Mutating a minibinder against flagellar FliJ

The target was the flagellar FliJ protein from Rhodobacterales, possibly just one domain of it.

Target sequence: MPLSRKTKALEPIAEATSMAFETELMQLRRIAARERQLRLSLEALEKRAADRFLDQVDELSGSDLTFADGQDRAWRDWISTRRSNLQAELALVLADKSERMGQLTRALGRRDIAARLHGASLSVDRRAALARELAGLQDLAVLLKGRARQDRLN

Starting binder sequence: MTKKELLNILIDFFLEILDDEDRRKVLRFVRESGGSLSKFFVKLVKDDKIFKKYVKFLNDKFDNED

In silico complex, binder last:
Amino acid sequence: MPLSRKTKALEPIAEATSMAFETELMQLRRIAARERQLRLSLEALEKRAADRFLDQVDELSGSDLTFADGQDRAWRDWISTRRSNLQAELALVLADKSERMGQLTRALGRRDIAARLHGASLSVDRRAALARELAGLQDLAVLLKGRARQDRLN
Amino acid sequence: MTKKELLNILIDFFLEILDDEDRRKVLRFVRESGGSLSKFFVKLVKDDKIFKKYVKFLNDKFDNED
Repeated sequence: MPLSRKTKALEPIAEATSMAFETELMQLRRIAARERQLRLSLEALEKRAADRFLDQVDELSGSDLTFADGQDRAWRDWISTRRSNLQAELALVLADKSERMGQLTRALGRRDIAARLHGASLSVDRRAALARELAGLQDLAVLLKGRARQDRLN
Repeated sequence: MTKKELLNILIDFFLEILDDEDRRKVLRFVRESGGSLSKFFVKLVKDDKIFKKYVKFLNDKFDNED
């Protein structure tokens, strides 16, 4: 089926909007994966903090508390700093995720517009091709009927 | 569609439709695309104002040629 010039001109737009959508989807997937990694890291950090606390309870039953307090303070400071850093990065990732979701919604809208225009133009092309085919068949039917009548008279 | 025919359509769009601000944007898209029509169209469709103008231009151009 021959495509009209309009349909051919709309093809690069339909392709470009589809490509832009796929790019935004891939970027959102990467950000979501990073979010998942950070949440797992925070969970693991809290588990280590809980395990360390239980170990310290056991140590207090037979240990010098003055020496243990110094080591415990340094470890608590490390945990607090690590948690704060992970939480700060997670906040940045969540903000980026929110922006990427907005970009994806806009890219989907553009793809939908381009696909509808291209599809409508293609539908017009299909209808025109069908109309030409039916006109040709009608002409052939008239010619065949005329020959059949002529053959009977001869 | 040939690249030459598509470029002629883009030149017509650039000259007939775009104001000076939009022309500067499109020239930037050309430079950033490094000669790739695919990359150029991806940049064009991401700009909602220019995208809408281009779609309208195509509709008007080919409806008037029928």

All structures and outcomes here were predicted by computer, and none was measured in an experiment.

The first variant put Lys46→Glu, Asp48→Asn and Asn59→Phe into the binder's third and fourth helices, and the verdict on predicted binding was that it worsened. Neither it nor its parent, the starting design, could be placed reliably on FliJ, so no contacts explained the drop. The starting design remained the parent.

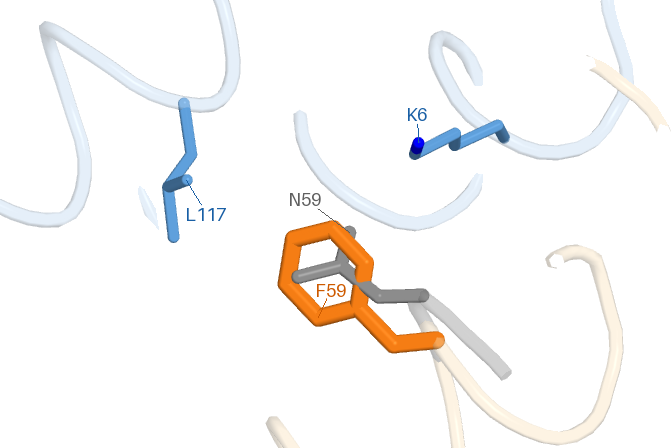
Asn59→Phe with target Lys6 and Leu117; in the close-ups the old side chain is gray, the new one orange and the target's residues blue. Each close-up shows one of several predicted models, with close polar atoms joined by dashes; the text counts only contacts that most of the models share.

Met1→Ser, Phe62→His and Asp63→Glu were set against the parent together, and their modelled binding was inferior. They made the N-terminus and part of helix 4 less hydrophobic, but with the docking uncertain I could not tie that to the result.

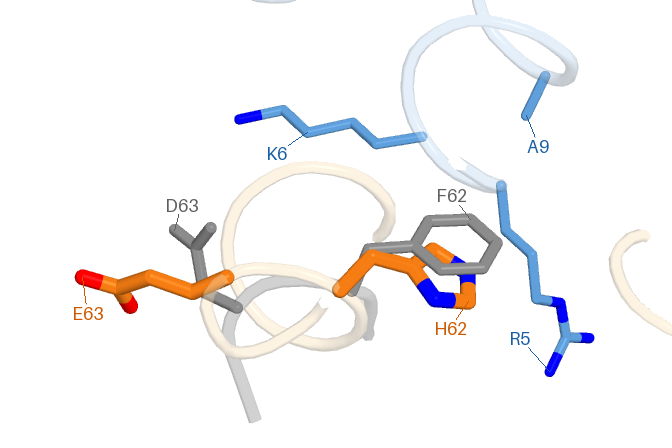
Phe62→His and Asp63→Glu with target Arg5, Lys6 and Ala9.

The Asp63→Ala variant was predicted to engage the target about as strongly as the parent did. Removing this charge from helix 4 left the binder's placement unresolved, and the mutation was not kept.

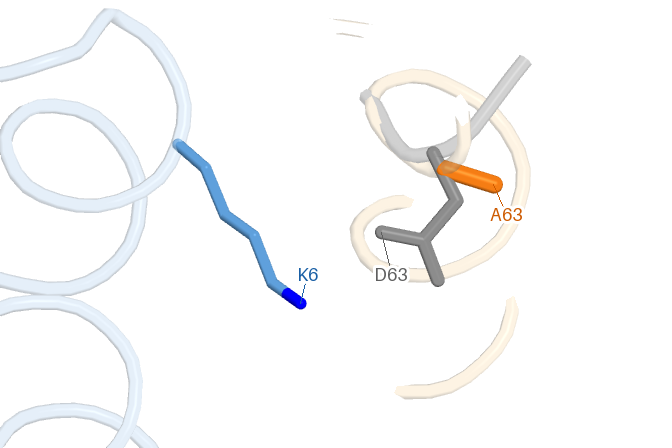
Asp63→Ala with target Lys6.

A variant with Leu6→Tyr, Asp48→Ser and Phe62→Lys probably bound less strongly, going by the prediction. It enlarged a helix 1 side chain and made helix 4 more positive, but offered no dependable contacts to interpret.

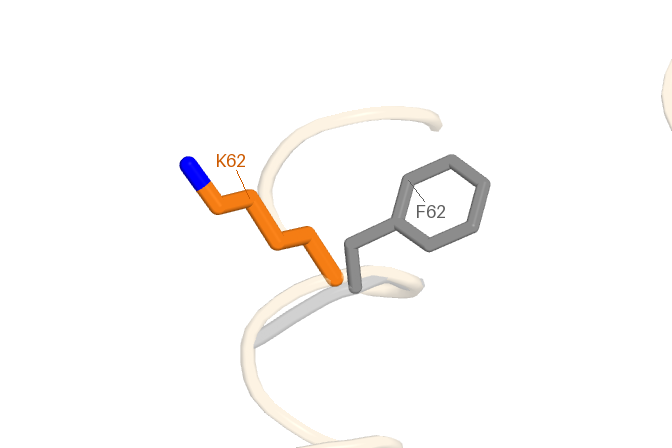
Phe62→Lys, with the old binder laid onto the new pose and no target residue near enough to draw.

After Phe41→Ala and Lys46→Trp, computed binding was tentatively reduced. The pair removed one aromatic ring from helix 3 and added another further along. The binder still had no clear position, so the cause stayed open.

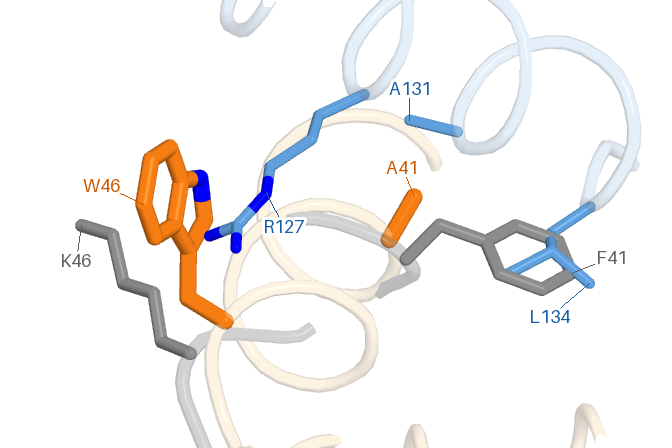
Lys46→Trp and Phe41→Ala, with the old binder laid onto the new pose and target Arg127, Ala131 and Leu134 drawn.

Tyr54→Asp came out as a predicted setback. Aspartate offers little nonpolar surface and is a weak helix former, either of which might have mattered in helix 4, though there was no trustworthy complex to check.

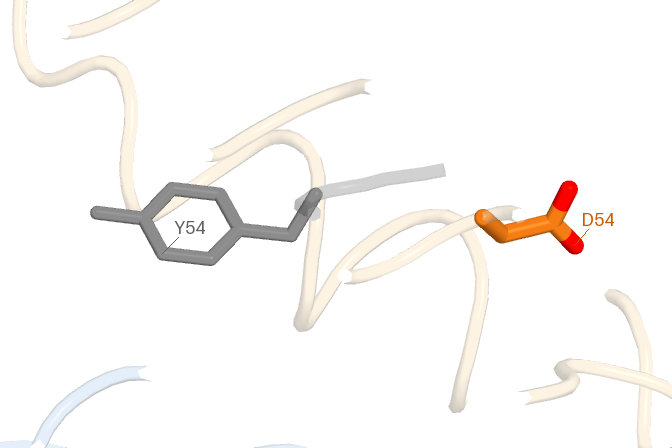
Tyr54→Asp, with the old binder laid onto the new pose and no target residue in drawing range.

With Val45→Asp in the binder, predicted binding worsened. This put a charge in place of a small hydrophobic group on helix 3. That would be costly at a buried position, but the uncertain docking made this only a guess.

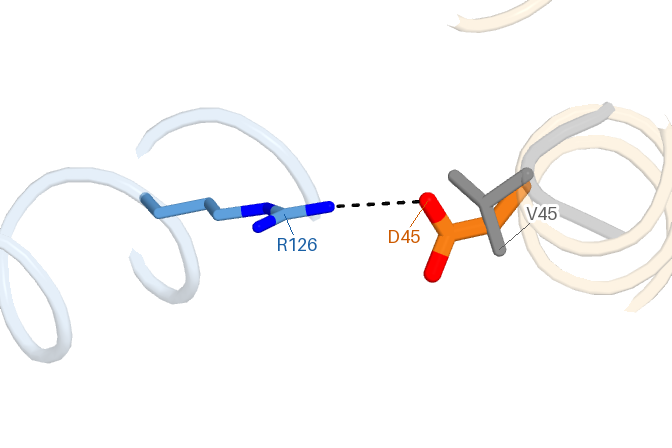
Val45→Asp, with the old binder laid onto the new pose and target Arg126 drawn.

Val42→Ser was compared with the parent, and its computed binding was about indistinguishable. A tie between two poorly placed binders said little about what this helix 3 position preferred, and the valine stayed.

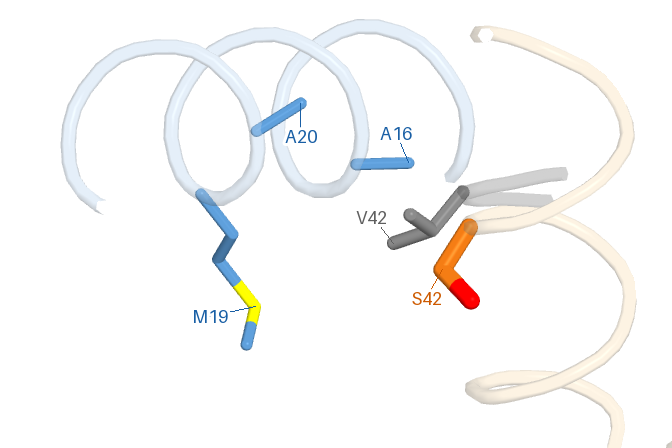
Val42→Ser with target Ala16, Met19 and Ala20.

The Val55→Met variant was modelled as engaging FliJ roughly as strongly as the parent. A longer, flexible hydrophobic side chain on helix 4 did not settle the binder into place, so the starting design was still the parent.

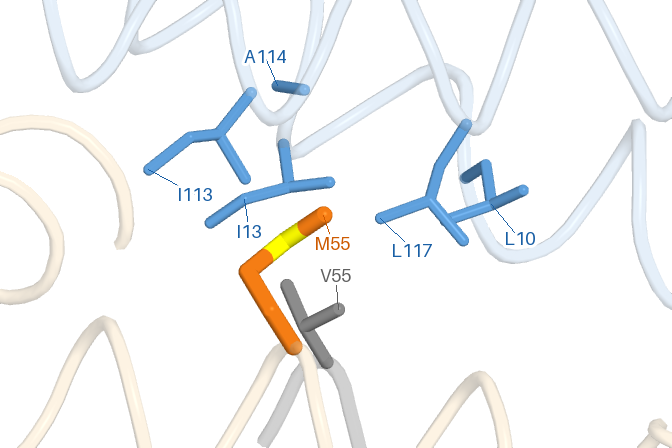
Val55→Met with target Leu10, Ile13, Ile113, Ala114 and Leu117.

The variant combining Lys46→Gln and Val55→Leu probably bound more strongly, according to the model, and became the new parent. Where there had been no reliable pose, there now was one. Binder Gln46 rested against target Ala20 and made a hydrogen bond involving the backbone with target Arg110, while binder Leu55 packed against target Leu117.

Losing the lysine may have eased repulsion near the target's arginine. Leucine reaches further than valine and suits a helix better, so it may have filled the hydrophobic site more neatly. Neither mutation was tried alone, so the credit belonged to the pair. Length at 55 had not been enough for methionine, and the earlier variants that removed Lys46 had lost ground, albeit with other mutations present.

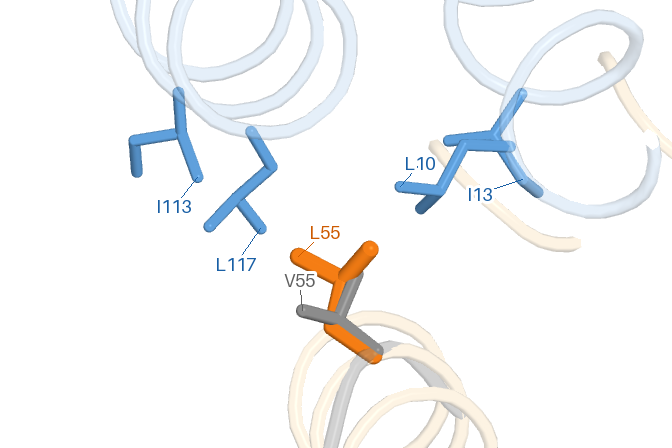
Val55→Leu with target Leu10, Ile13, Ile113 and Leu117.

Predicted binding after Asn59→Met was tentatively improved, and the mutation was carried forward. On helix 4, the binder's asparagine had hydrogen bonded to target Lys6, whereas methionine packed against that residue. Lysine has a long hydrocarbon stem beneath its charge, and covering it may have been worth more than an exposed hydrogen bond competing with water. The earlier phenylalanine here had come with two other mutations in an undocked binder, so it was no fair test of this idea.

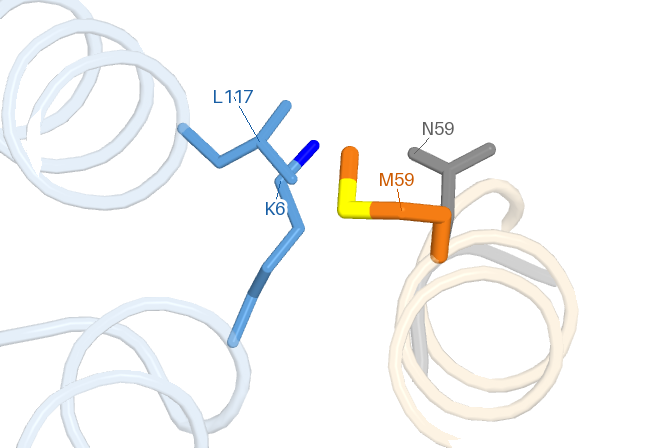
Asn59→Met with target Lys6 and Leu117.

Val45→His amounted to a large predicted setback and was discarded. The binder's valine had nestled against target Ile13, Ala16 and Thr17, with a backbone hydrogen bond to target Arg110. With histidine, the complex could no longer be placed with confidence. I inferred a snug, mostly nonpolar site that suited neither a bulky polar ring nor the charged aspartate tried earlier.

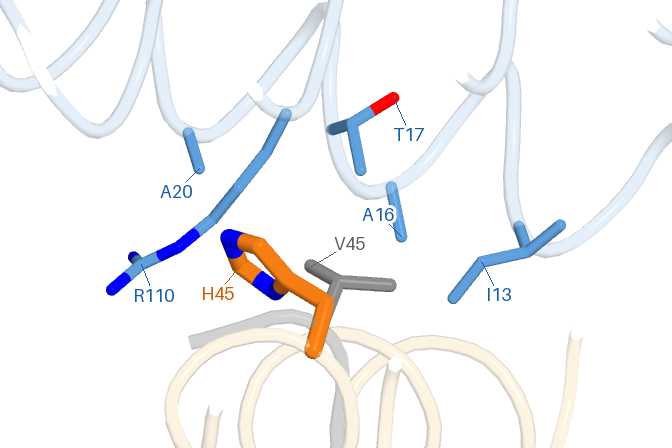
Val45→His with target Ile13, Ala16, Thr17, Ala20 and Arg110.

For Phe41→Arg, the computed verdict was weaker binding, and the parent stood. The binder's phenylalanine had covered target Pro12 and Ile13, but arginine touched only the proline. Binder Met1 also lost its contact with target Ala9. A broad hydrophobic ring apparently covered this patch better than a slender charged chain, which also fitted the earlier loss in the variant containing Phe41→Ala.

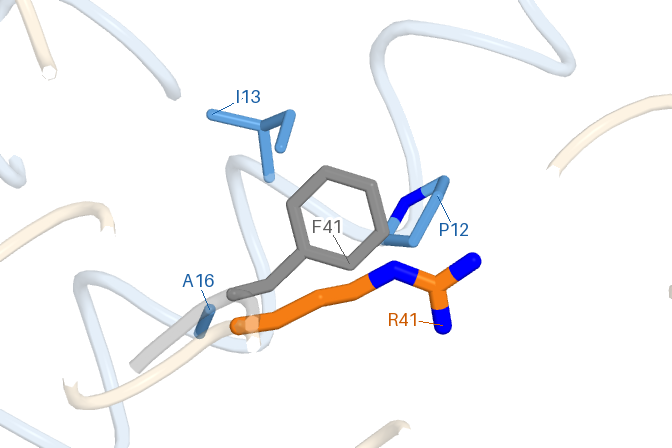
Phe41→Arg with target Pro12, Ile13 and Ala16.

Set against the parent, Leu6→His was superior in predicted binding and took its place. This helix 1 residue of the binder packed against target Pro12 both before and after, so the contacts did not explain the gain. Rings often stack well on proline, but the tyrosine tried here had been part of a losing triple mutant, and I would not claim a general preference for them.

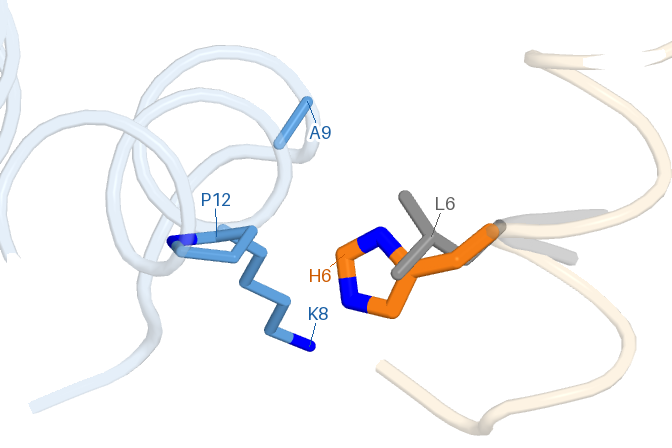
Leu6→His with target Lys8, Ala9 and Pro12.

The variant with Phe51→Pro and Phe62→Asn was predicted to engage the target far less strongly than the parent, and was dropped. Binder Phe51 had lain against target Ile13, Thr17 and Arg110, and binder Phe62 against target Arg5, Lys6 and Ala9. Without them, no reliable pose remained. Two large packing surfaces had gone at once, and proline could also have disrupted helix 4, so the damage could not be divided between the mutations.

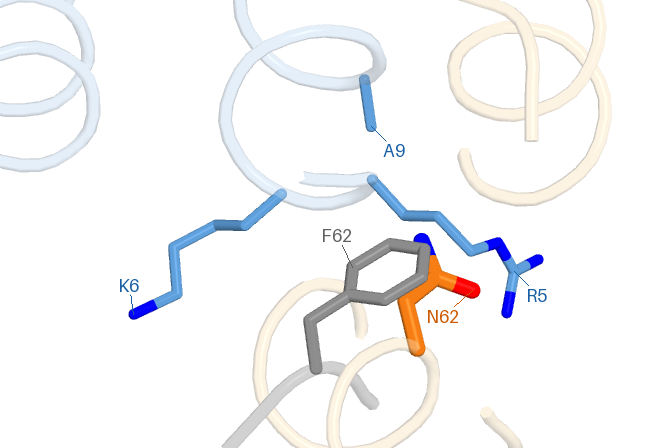
Phe62→Asn, with the variant laid onto the earlier design's pose and target Arg5, Lys6 and Ala9 drawn.

Leu55→Gln probably bound much less strongly, by the model's estimate, and leucine was retained. The binder's leucine had packed against target Leu117, and with glutamine the docking became uncertain again. The two side chains are of broadly similar size, which pointed to polarity as the problem: an amide pays to shed its water and gets no hydrogen bond back from a leucine. This agreed with the tie between valine and methionine, both nonpolar.

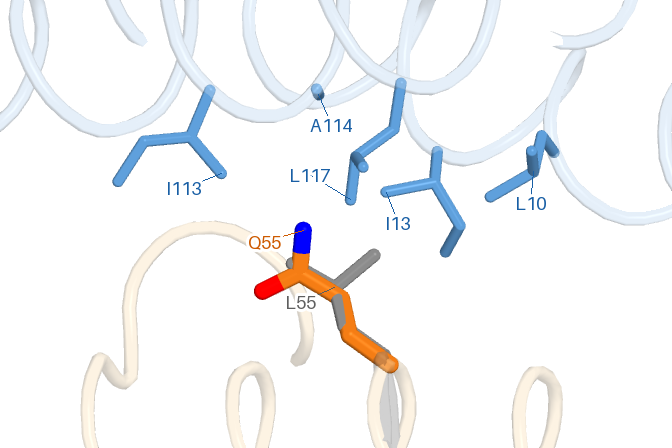
Leu55→Gln, with the variant laid onto the earlier design's pose and target Leu10, Ile13, Ile113, Ala114 and Leu117 drawn.

After Tyr54→Trp, Phe62→Asp and Glu65→Asp, expected binding was sharply reduced, and none was kept. In the parent, binder Tyr54 had packed against target Ile13, binder Phe62 against target Arg5, Lys6 and Ala9, and binder Glu65 had formed a salt bridge with target Arg5. The variant had no dependable placement. Tryptophan may have been too large, or the aspartates may have lacked the surface and reach of the residues they replaced. Every variant that replaced Phe62 had fared worse, though always alongside other mutations.

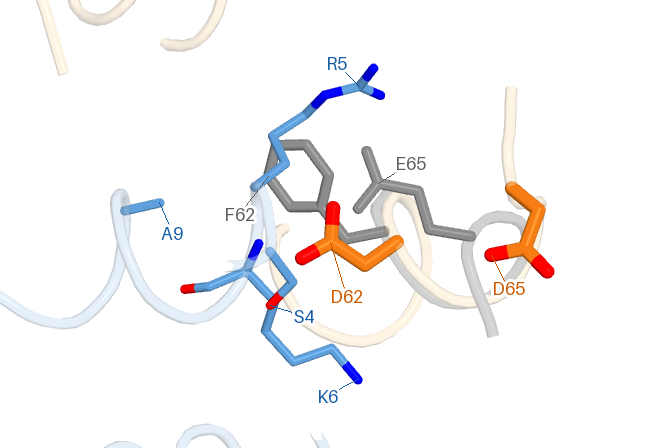
Phe62→Asp and Glu65→Asp with target Ser4, Arg5, Lys6 and Ala9.

Asp48→Glu, Ile50→Val and Lys52→His, all on helix 4, added up to a predicted improvement and were kept. Binder Glu48 preserved the aspartate's salt bridge with target Arg110 and also packed against that arginine. Binder position 50 had no consistent target contact either way, and His52 just grazed target Ile113, where the lysine had made no steady contact.

Elsewhere, binder Met59 gained packing against target Leu117, while binder Gln46 lost its hydrogen bond with target Arg110, suggesting that bond was dispensable. The glutamate's extra reach and the removal of a positive charge were both plausible contributors, but no variant separated them.

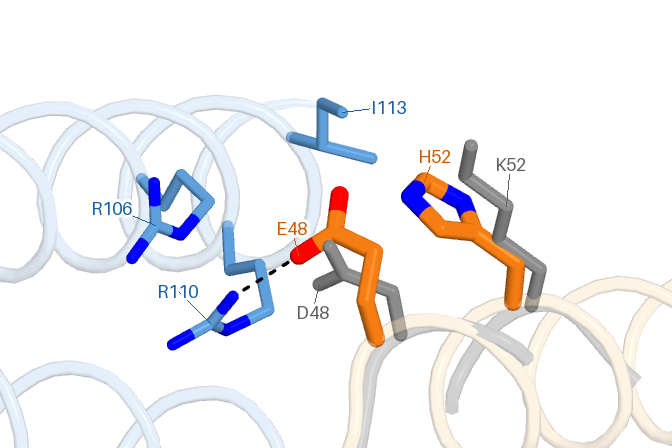
Asp48→Glu and Lys52→His with target Arg106, Arg110 and Ile113.

That variant was the best overall, with a confidently modelled interface and far better predicted binding than the start. It carried Leu6→His, Lys46→Gln, Asp48→Glu, Ile50→Val, Lys52→His, Val55→Leu and Asn59→Met.

Final binder sequence: MTKKEHLNILIDFFLEILDDEDRRKVLRFVRESGGSLSKFFVKLVQDEKVFHKYLKFLMDKFDNED

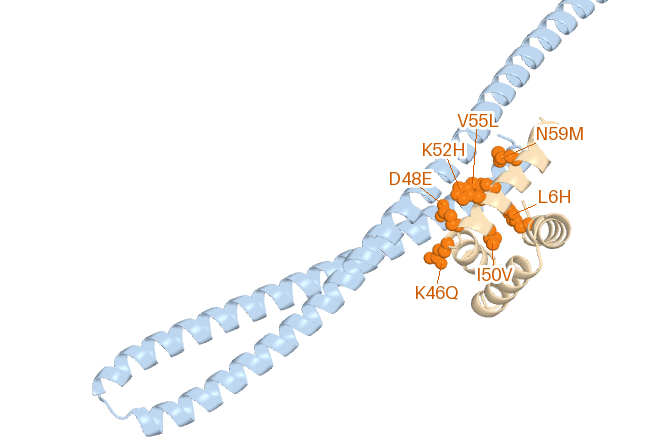
The whole final complex, with the target pale blue, the binder pale orange and the side chains that differ from the start as orange spheres.

For this target, the predictions favored a mostly hydrophobic face built from binder helices 3 and 4, laid along FliJ's helical stretches from Arg5 to Ala20 and from Arg110 to Leu117. The clearest preferences, each backed by a single mutation, were for compact nonpolar Val45 against target Ile13, Ala16 and Thr17, aromatic Phe41 over target Pro12 and Ile13, and Leu55 against target Leu117. Single mutations also favored flexible Met59 along target Lys6 and His6 beside target Pro12.

With less direct support, the models favored keeping the binder's aromatic Phe51 and Tyr54 on target Ile13, and Phe62 against target Arg5, Lys6 and Ala9. Binder Met1, Val42, Leu58 and neutral Gln46 completed the packing. Around it, binder Glu48, Asp63 and Glu65 paired with target Arg110, Lys6 and Arg5 respectively, although those salt bridges were never tested singly in a well-docked design.

The predictions disfavored charge at binder position 41, charge or polar bulk at 45, and a polar amide at 55. More tentatively, they argued against proline in helix 4 and against giving up that helix's aromatic residues for polar ones, even next to the target's positive charges.